# Substitutions in a minibinder against the EPS8L1 PTB domain

Target, the PTB domain of human epidermal growth factor receptor kinase substrate 8-like protein 1: QYPVNHLVTFCLGEDDGVHTVEDASRKLAVMDSQGRVWAQEMLLRVSPDHVTLLDPASKEELESYPLGAIVRCDAVMPPGRSRSLLLLVCQEPERAQPDVHFFQGLRLGAELIREDIQGALHNYRSGRGE

Starting binder, 68 residues: SISELPEEEQMYAIPYLVQHGKLSEEEKREIVEFIKEKAEKYKREGDYDAYYQMEREGAFLIKHLEIQ

Here is the predicted structure of the unmutated complex.
């Protein structure tokens, strides 16, 4: 489990002009400068089939992303930040557009969390024959 | 009150109070109503980026309050 701040979620491909990860990074920087980013403390758990966000106090699930829905996991440095953030792009089957989620690692950095998730994705995809 | 703070300060104060404050049931209801009213304000103003952000991040906060 990784202590993180959840910073923001964007929906890619909406009329707001956010179509790429690069667009999302720029929009985060704009929102940061406007004071519109809500940093919410969570635990991020990597499992063989999901990435799960938990409430740090109760450990109850806030949200969960099936590994099959994660189309991208990366560490990025948006403008105005001095440390990398964890980026997840999720495309759930019932949704028309993917979501982009940004997290800040609180104890361990985004690169370590990315490696853990990418390892789980690799194992998941290998087990499915993908 | 929270509504009297600059918007930047509101965005920092609310998550802190929700996650670290010892809130009465009345205070929890006031925060939930503030989140909903702010979302409706952004929607009326046509600021859909702020509206969607308030809906998504507000849902996490409301869930934190319900857990407490």
């Amino acid at each position: 489990q990784y202590p993180v701040n959840h910073l923001v979620t964007f929906c890619l491909g909406e009329d707001d002009g956010v179509h790429t990860v690069e667009d999302a990074s720029r929009k985060l920087a704009v929102m940061d400068s406007q004071g519109r980013v809500w940093a919410q403390e969570m635990l991020l758990r990597v499992s063989p089939d999901h990435v799960t966000l938990l409430d740090p106090a109760s450990k109850e699930e806030l949200e969960s992303y099936p590994l099959g829905a994660i189309v991208r996991c990366d560490a990025v440095m948006p403008p105005g930040r001095s440390r990398s953030l964890l980026l997840l792009v999720c495309q759930e089957p019932e949704r028309a557009q993917p979501d982009v989620h940004f997290f800040q690692g609180l104890r361990l950095g985004a690169e370590l969390i990315r490696e853990d998730i990418q390892g789980a994705l690799h194992n998941y995809r290998s087990g499915r024959g993908e | 009150s929270i509504s009297e703070l600059p918007e930047e300060e509101q965005m920092y104060a609310i998550p802190y109070l929700v996650q670290h404050g010892k809130l009465s049931e009345e205070e929890k209801r006031e925060i939930v109503e503030f989140i909903k009213e702010k979302a409706e304000k952004y929607k009326r103003e046509g600021d859909y980026d702020a509206y969607y952000q308030m809906e998504r991040e507000g849902a996490f906060l409301i869930k934190h309050l319900e857990i407490q």

All structures and binding outcomes came from computed predictions of the interface, not from measurement.

Binder helices 1 and 3 met the target around Arg36, Trp38 and Gln40. Helix 3 also ran across the target's strands, reaching Val8 and Thr9 and a patch formed by His6, Met42, Leu62 and Glu63. Each substitution was made in the parent sequence, meaning the best design so far, and compared with it.

## Design 1: E8N

E8N left predicted binding essentially unchanged. Binder Glu8, in helix 1, only grazed target Gly35, and the shorter, neutral Asn made no stable contact. The side chain probably contributed little in either form, and the parent was kept.

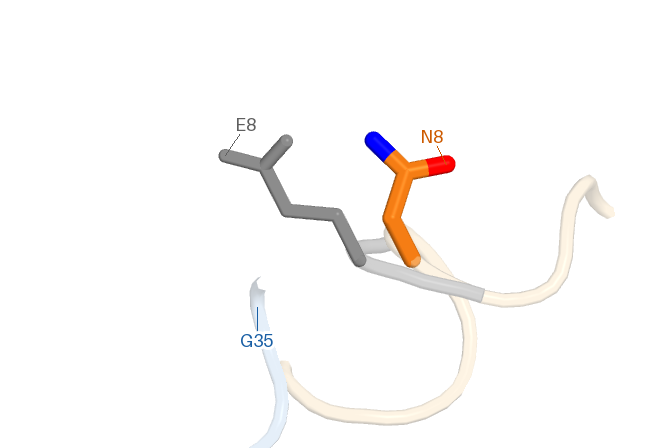
E8N beside target Gly35, with the old side chain in gray, the new one in orange and the target in blue. These views use one predicted model apiece and draw its polar contacts as dashes; the text goes by what most predictions agree on, which may be fewer bonds.

## Design 2: F60K

With F60K, predicted affinity probably decreased. Binder Phe60, in helix 3, had rested against target His6, Met42, Leu62 and Glu63. The Lys variant could not be placed reliably, so its contacts offered no explanation. Phe60 stayed.

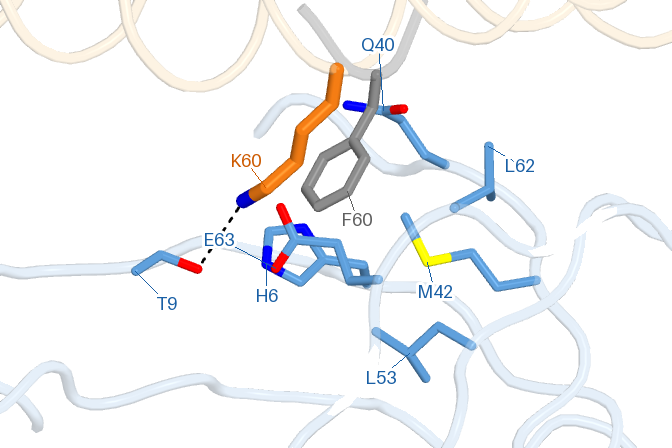
F60K with target residues including His6, Met42, Leu62 and Glu63.

## Design 3: M11A

Predicted binding was greatly improved by M11A. Binder Met11, in helix 1, had touched target Gly35, Arg36 and Trp38. Ala kept the last two contacts, while binder Ile35 and Lys38 in helix 2 newly reached Trp38. Removing the long side chain may have let the helices close around the indole ring. This design became the parent sequence.

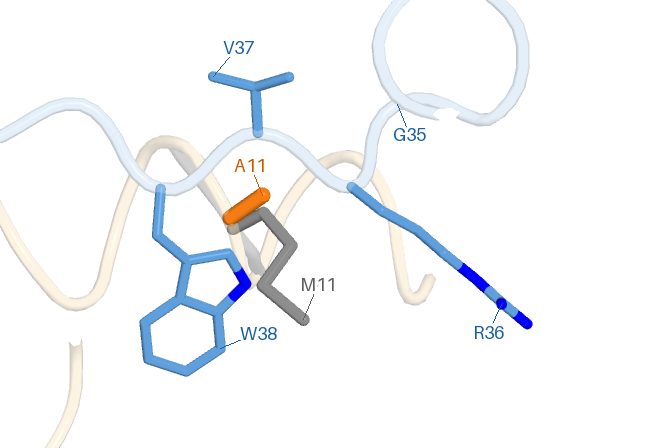
M11A with target Gly35, Arg36, Val37 and Trp38.

## Design 4: F60D

F60D reduced predicted binding. In this parent, binder Phe60 covered target His6, Met42, Leu53, Leu62 and Glu63. Asp gave up that packing and put a negative charge near Glu63, so lost nonpolar contact and repulsion were both plausible costs. The substitution was dropped.

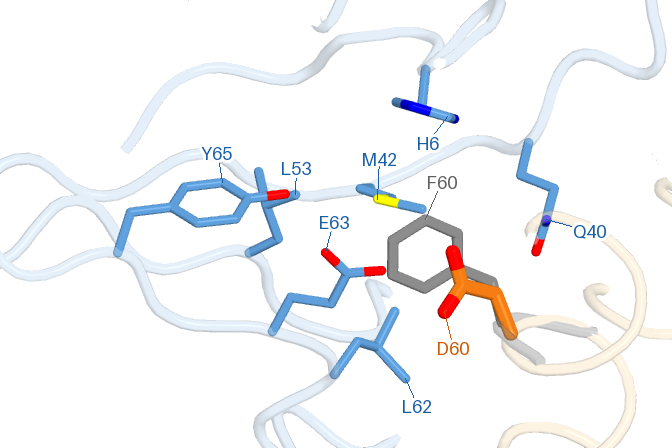
F60D among target residues including Met42, Leu53, Leu62 and Glu63.

## Design 5: F60Q

Predicted affinity decreased sharply with F60Q. Binder Gln60 hydrogen-bonded to target His6 and Gln40 but no longer touched Met42, Leu53, Leu62 or Glu63. The new polar bonds apparently could not replace the ring's broad contact with this partly hydrophobic patch. Phe60 was retained.

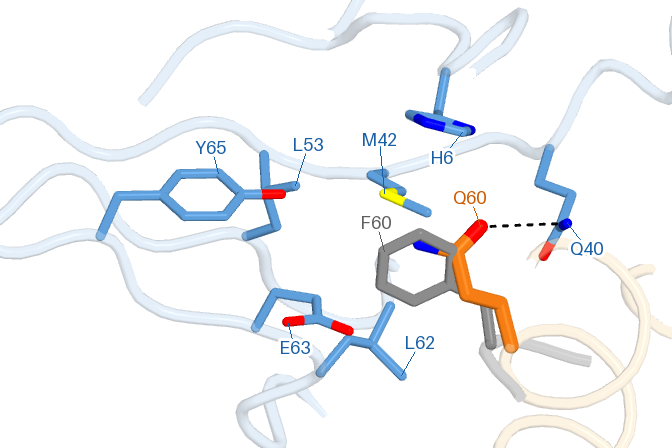
F60Q with target His6, Gln40, Met42 and their neighbours.

## Design 6: A11Q

A11Q strongly reduced predicted binding. Binder Gln11 kept Ala's contact with target Trp38, exchanged Arg36 for Gly35 and Val37, and hydrogen-bonded to the Val37 backbone. Binder Ile35 lost touch with Trp38. Both nonpolar Met and polar Gln fared far worse than Ala, suggesting that size mattered more than polarity here. Ala11 stayed.

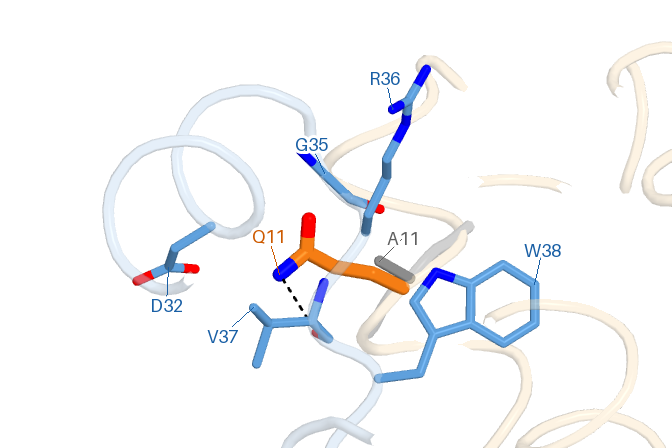
A11Q with target Asp32 and Gly35 through Trp38.

## Design 7: Y42D

Y42D brought a slight increase in predicted affinity. Binder Tyr42, in helix 2, had leaned on target Arg36, whereas Asp held no steady contact with the target. The contacts did not explain the gain, although a negative charge in the vicinity of Arg36 may have offered longer-range attraction. Y42D was carried forward with M11A.

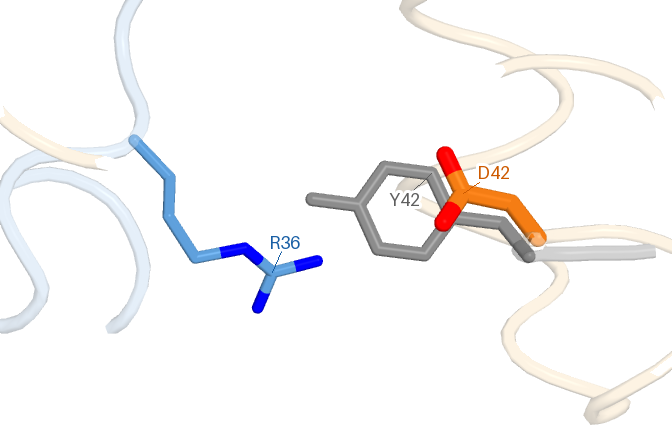
Y42D and target Arg36.

## Design 8: A50Y

After A50Y, predicted binding was about the same. Binder Ala50, in helix 3, had only brushed target Met31 and Arg36. Tyr lay against both and hydrogen-bonded to target Gln34, but binder Asp47 lost its salt bridge to Arg36, and binder Tyr52 left target Thr9 and Phe10. Gains and losses may have cancelled, and the parent was kept.

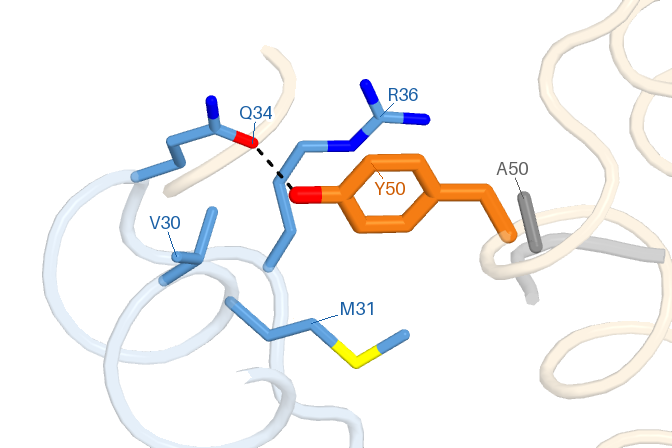
A50Y with target Val30, Met31, Gln34 and Arg36.

## Design 9: P15I

Predicted binding was reduced by P15I. Both Pro and Ile at this helix 1 position touched target Trp38, but the binder shifted on the target, and its Ile14 lost contact with that ring. Swapping compact, rigid Pro for a branched side chain may have altered how the helix sat. Pro15 remained.

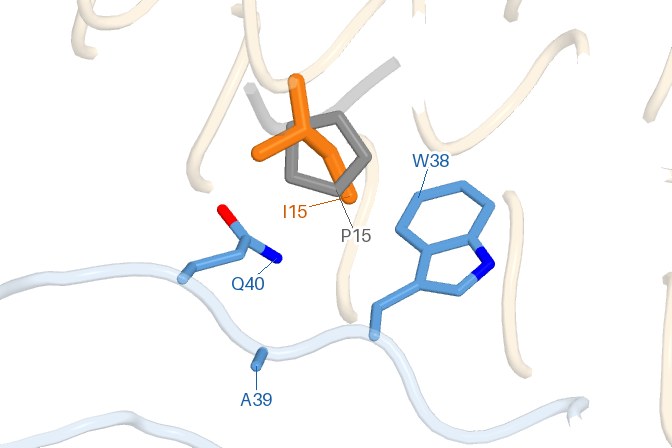
P15I with target Trp38, Ala39 and Gln40.

## Design 10: I14F

I14F caused a large decrease in predicted affinity. Binder Phe14, in helix 1, touched target Trp38 as Ile had. However, binder Ala11 lost its packing against target Arg36 and Trp38, forming a backbone hydrogen bond to the latter instead. The larger ring probably disturbed the close fit around the tryptophan. Ile14 was kept.

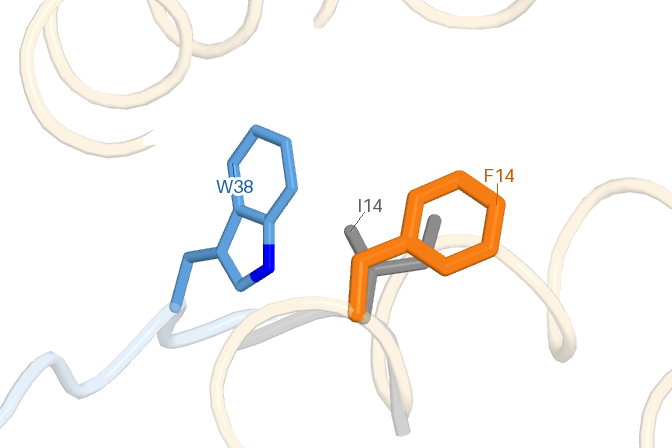
I14F and target Trp38.

## Design 11: F60R

F60R made no appreciable difference to predicted binding. Binder Arg60 lost Phe's contacts with target Met42, Leu53 and Leu62 but still lay against His6 and Glu63. It added hydrogen bonds to target His6 and Thr9 and a salt bridge to Glu63, which may have compensated. Since Lys had probably been worse in an earlier parent, the flat guanidinium group seemed more relevant than charge alone. The parent kept Phe60.

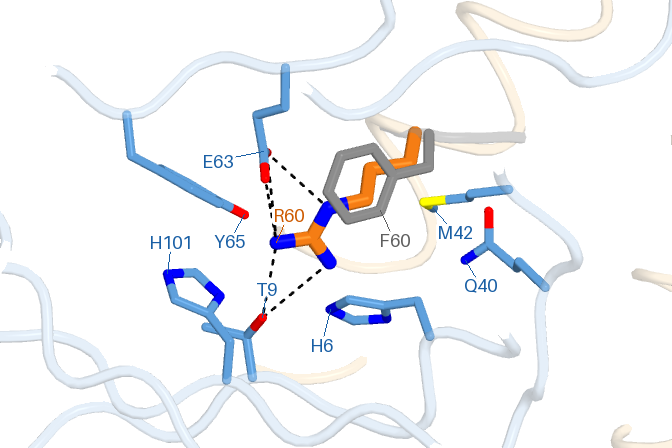
F60R with target residues including His6, Thr9 and Glu63.

## Design 12: D49S

Predicted affinity held roughly level with D49S. Binder Asp49, in helix 3, had formed a salt bridge with target Lys27. Ser instead touched target Phe10 and hydrogen-bonded to Asp16, a partner better suited to a hydroxyl than to another carboxylate. This looked like an even trade and was not carried forward.

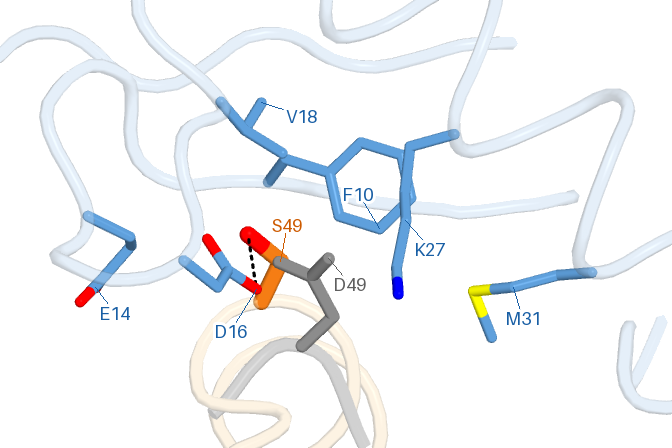
D49S with target residues including Phe10, Asp16 and Lys27.

## Design 13: Y48T

Y48T decreased predicted affinity. Binder Tyr48, in helix 3, had no lasting target contact, and Thr only skimmed target Glu14, so direct contacts did not account for the result. Binder Glu57 lost a hydrogen bond to target Thr9, and β-branched Thr, which is less suited to helices, may have unsettled helix 3. Tyr48 stayed.

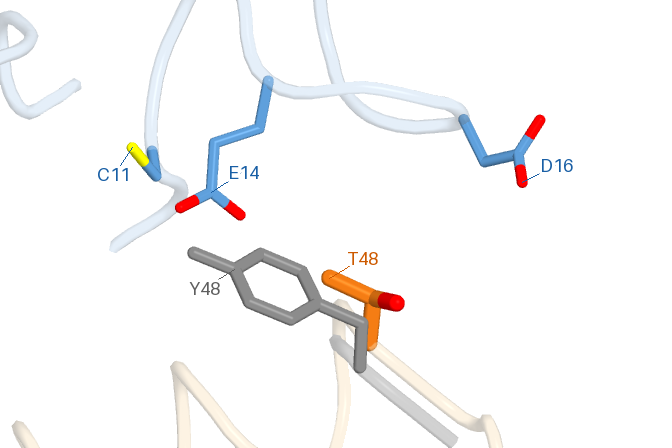
Y48T with target Cys11, Glu14 and Asp16.

## Design 14: Q53N

Q53N improved predicted binding. Binder Gln53, in helix 3, had touched target Met31 and hydrogen-bonded to the Arg36 backbone. Asn instead settled against target Val8 and Phe10 and bonded to the Thr9 backbone. Elsewhere, binder Phe34 and Ile35 gained contact with target Trp38, and binder Asp42 formed a salt bridge with Arg36, while binder Asp49 lost its bridge to Lys27. The shorter amide may have seated the helix better along the strand. Q53N was kept.

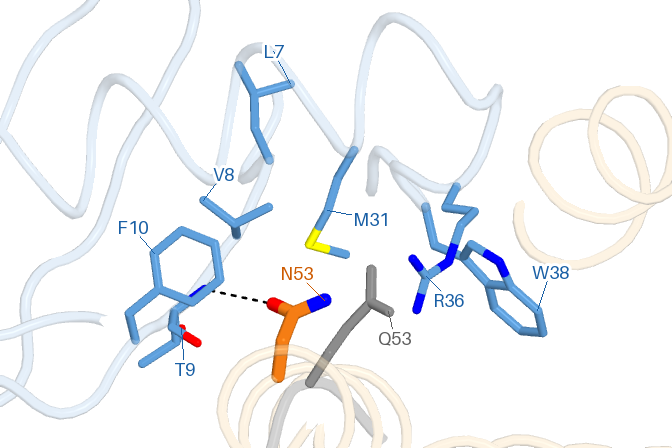
Q53N with target residues including Val8, Thr9, Phe10, Met31 and Arg36.

## Final design: M11A+Y42D+Q53N

Best sequence overall: SISELPEEEQAYAIPYLVQHGKLSEEEKREIVEFIKEKAEKDKREGDYDAYYNMEREGAFLIKHLEIQ

Its predicted binding was greatly improved over the start, and its interface was modelled with confidence.

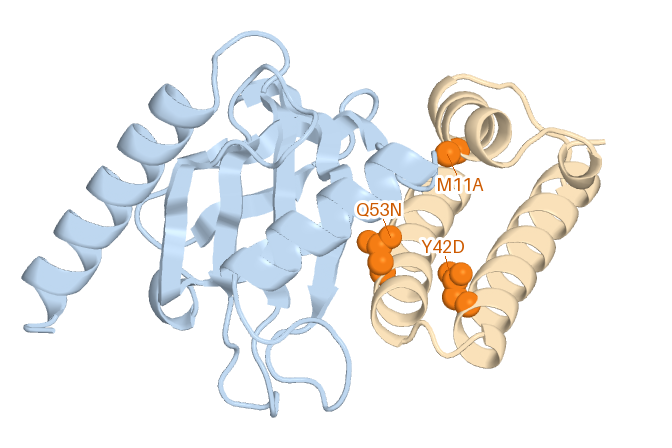
The final complex, with the target in pale blue, the binder in pale orange and the M11A+Y42D+Q53N side chains as orange spheres.

## What this target wants from a binder

The predictions favored a close, largely nonpolar enclosure of target Trp38, formed by binder Ala11, Ile14, Pro15, Phe34, Ile35, Lys38, Met54 and Leu61. A small residue at position 11 gave the largest gain, with Ile preferred to Phe at 14 and Pro to Ile at 15.

Along binder helix 3, they favored the short amide of Asn53 against target Val8 to Phe10, and Phe60 over the patch around target Met42 and Leu62, with Arg a comparable alternative. Asp at binder position 42, near target Arg36, was slightly preferred to Tyr. The final model also paired binder Arg56 with target Glu63 and Asp99, and binder Glu57 with target His6 and Gln40, though neither position was varied.

In the binder, the predictions argued against long side chains at 11, extra bulk at 14 or 15, Thr in place of Tyr48, and Asp, Gln or probably Lys at 60. Added hydrogen bonds alone did not reliably increase predicted affinity.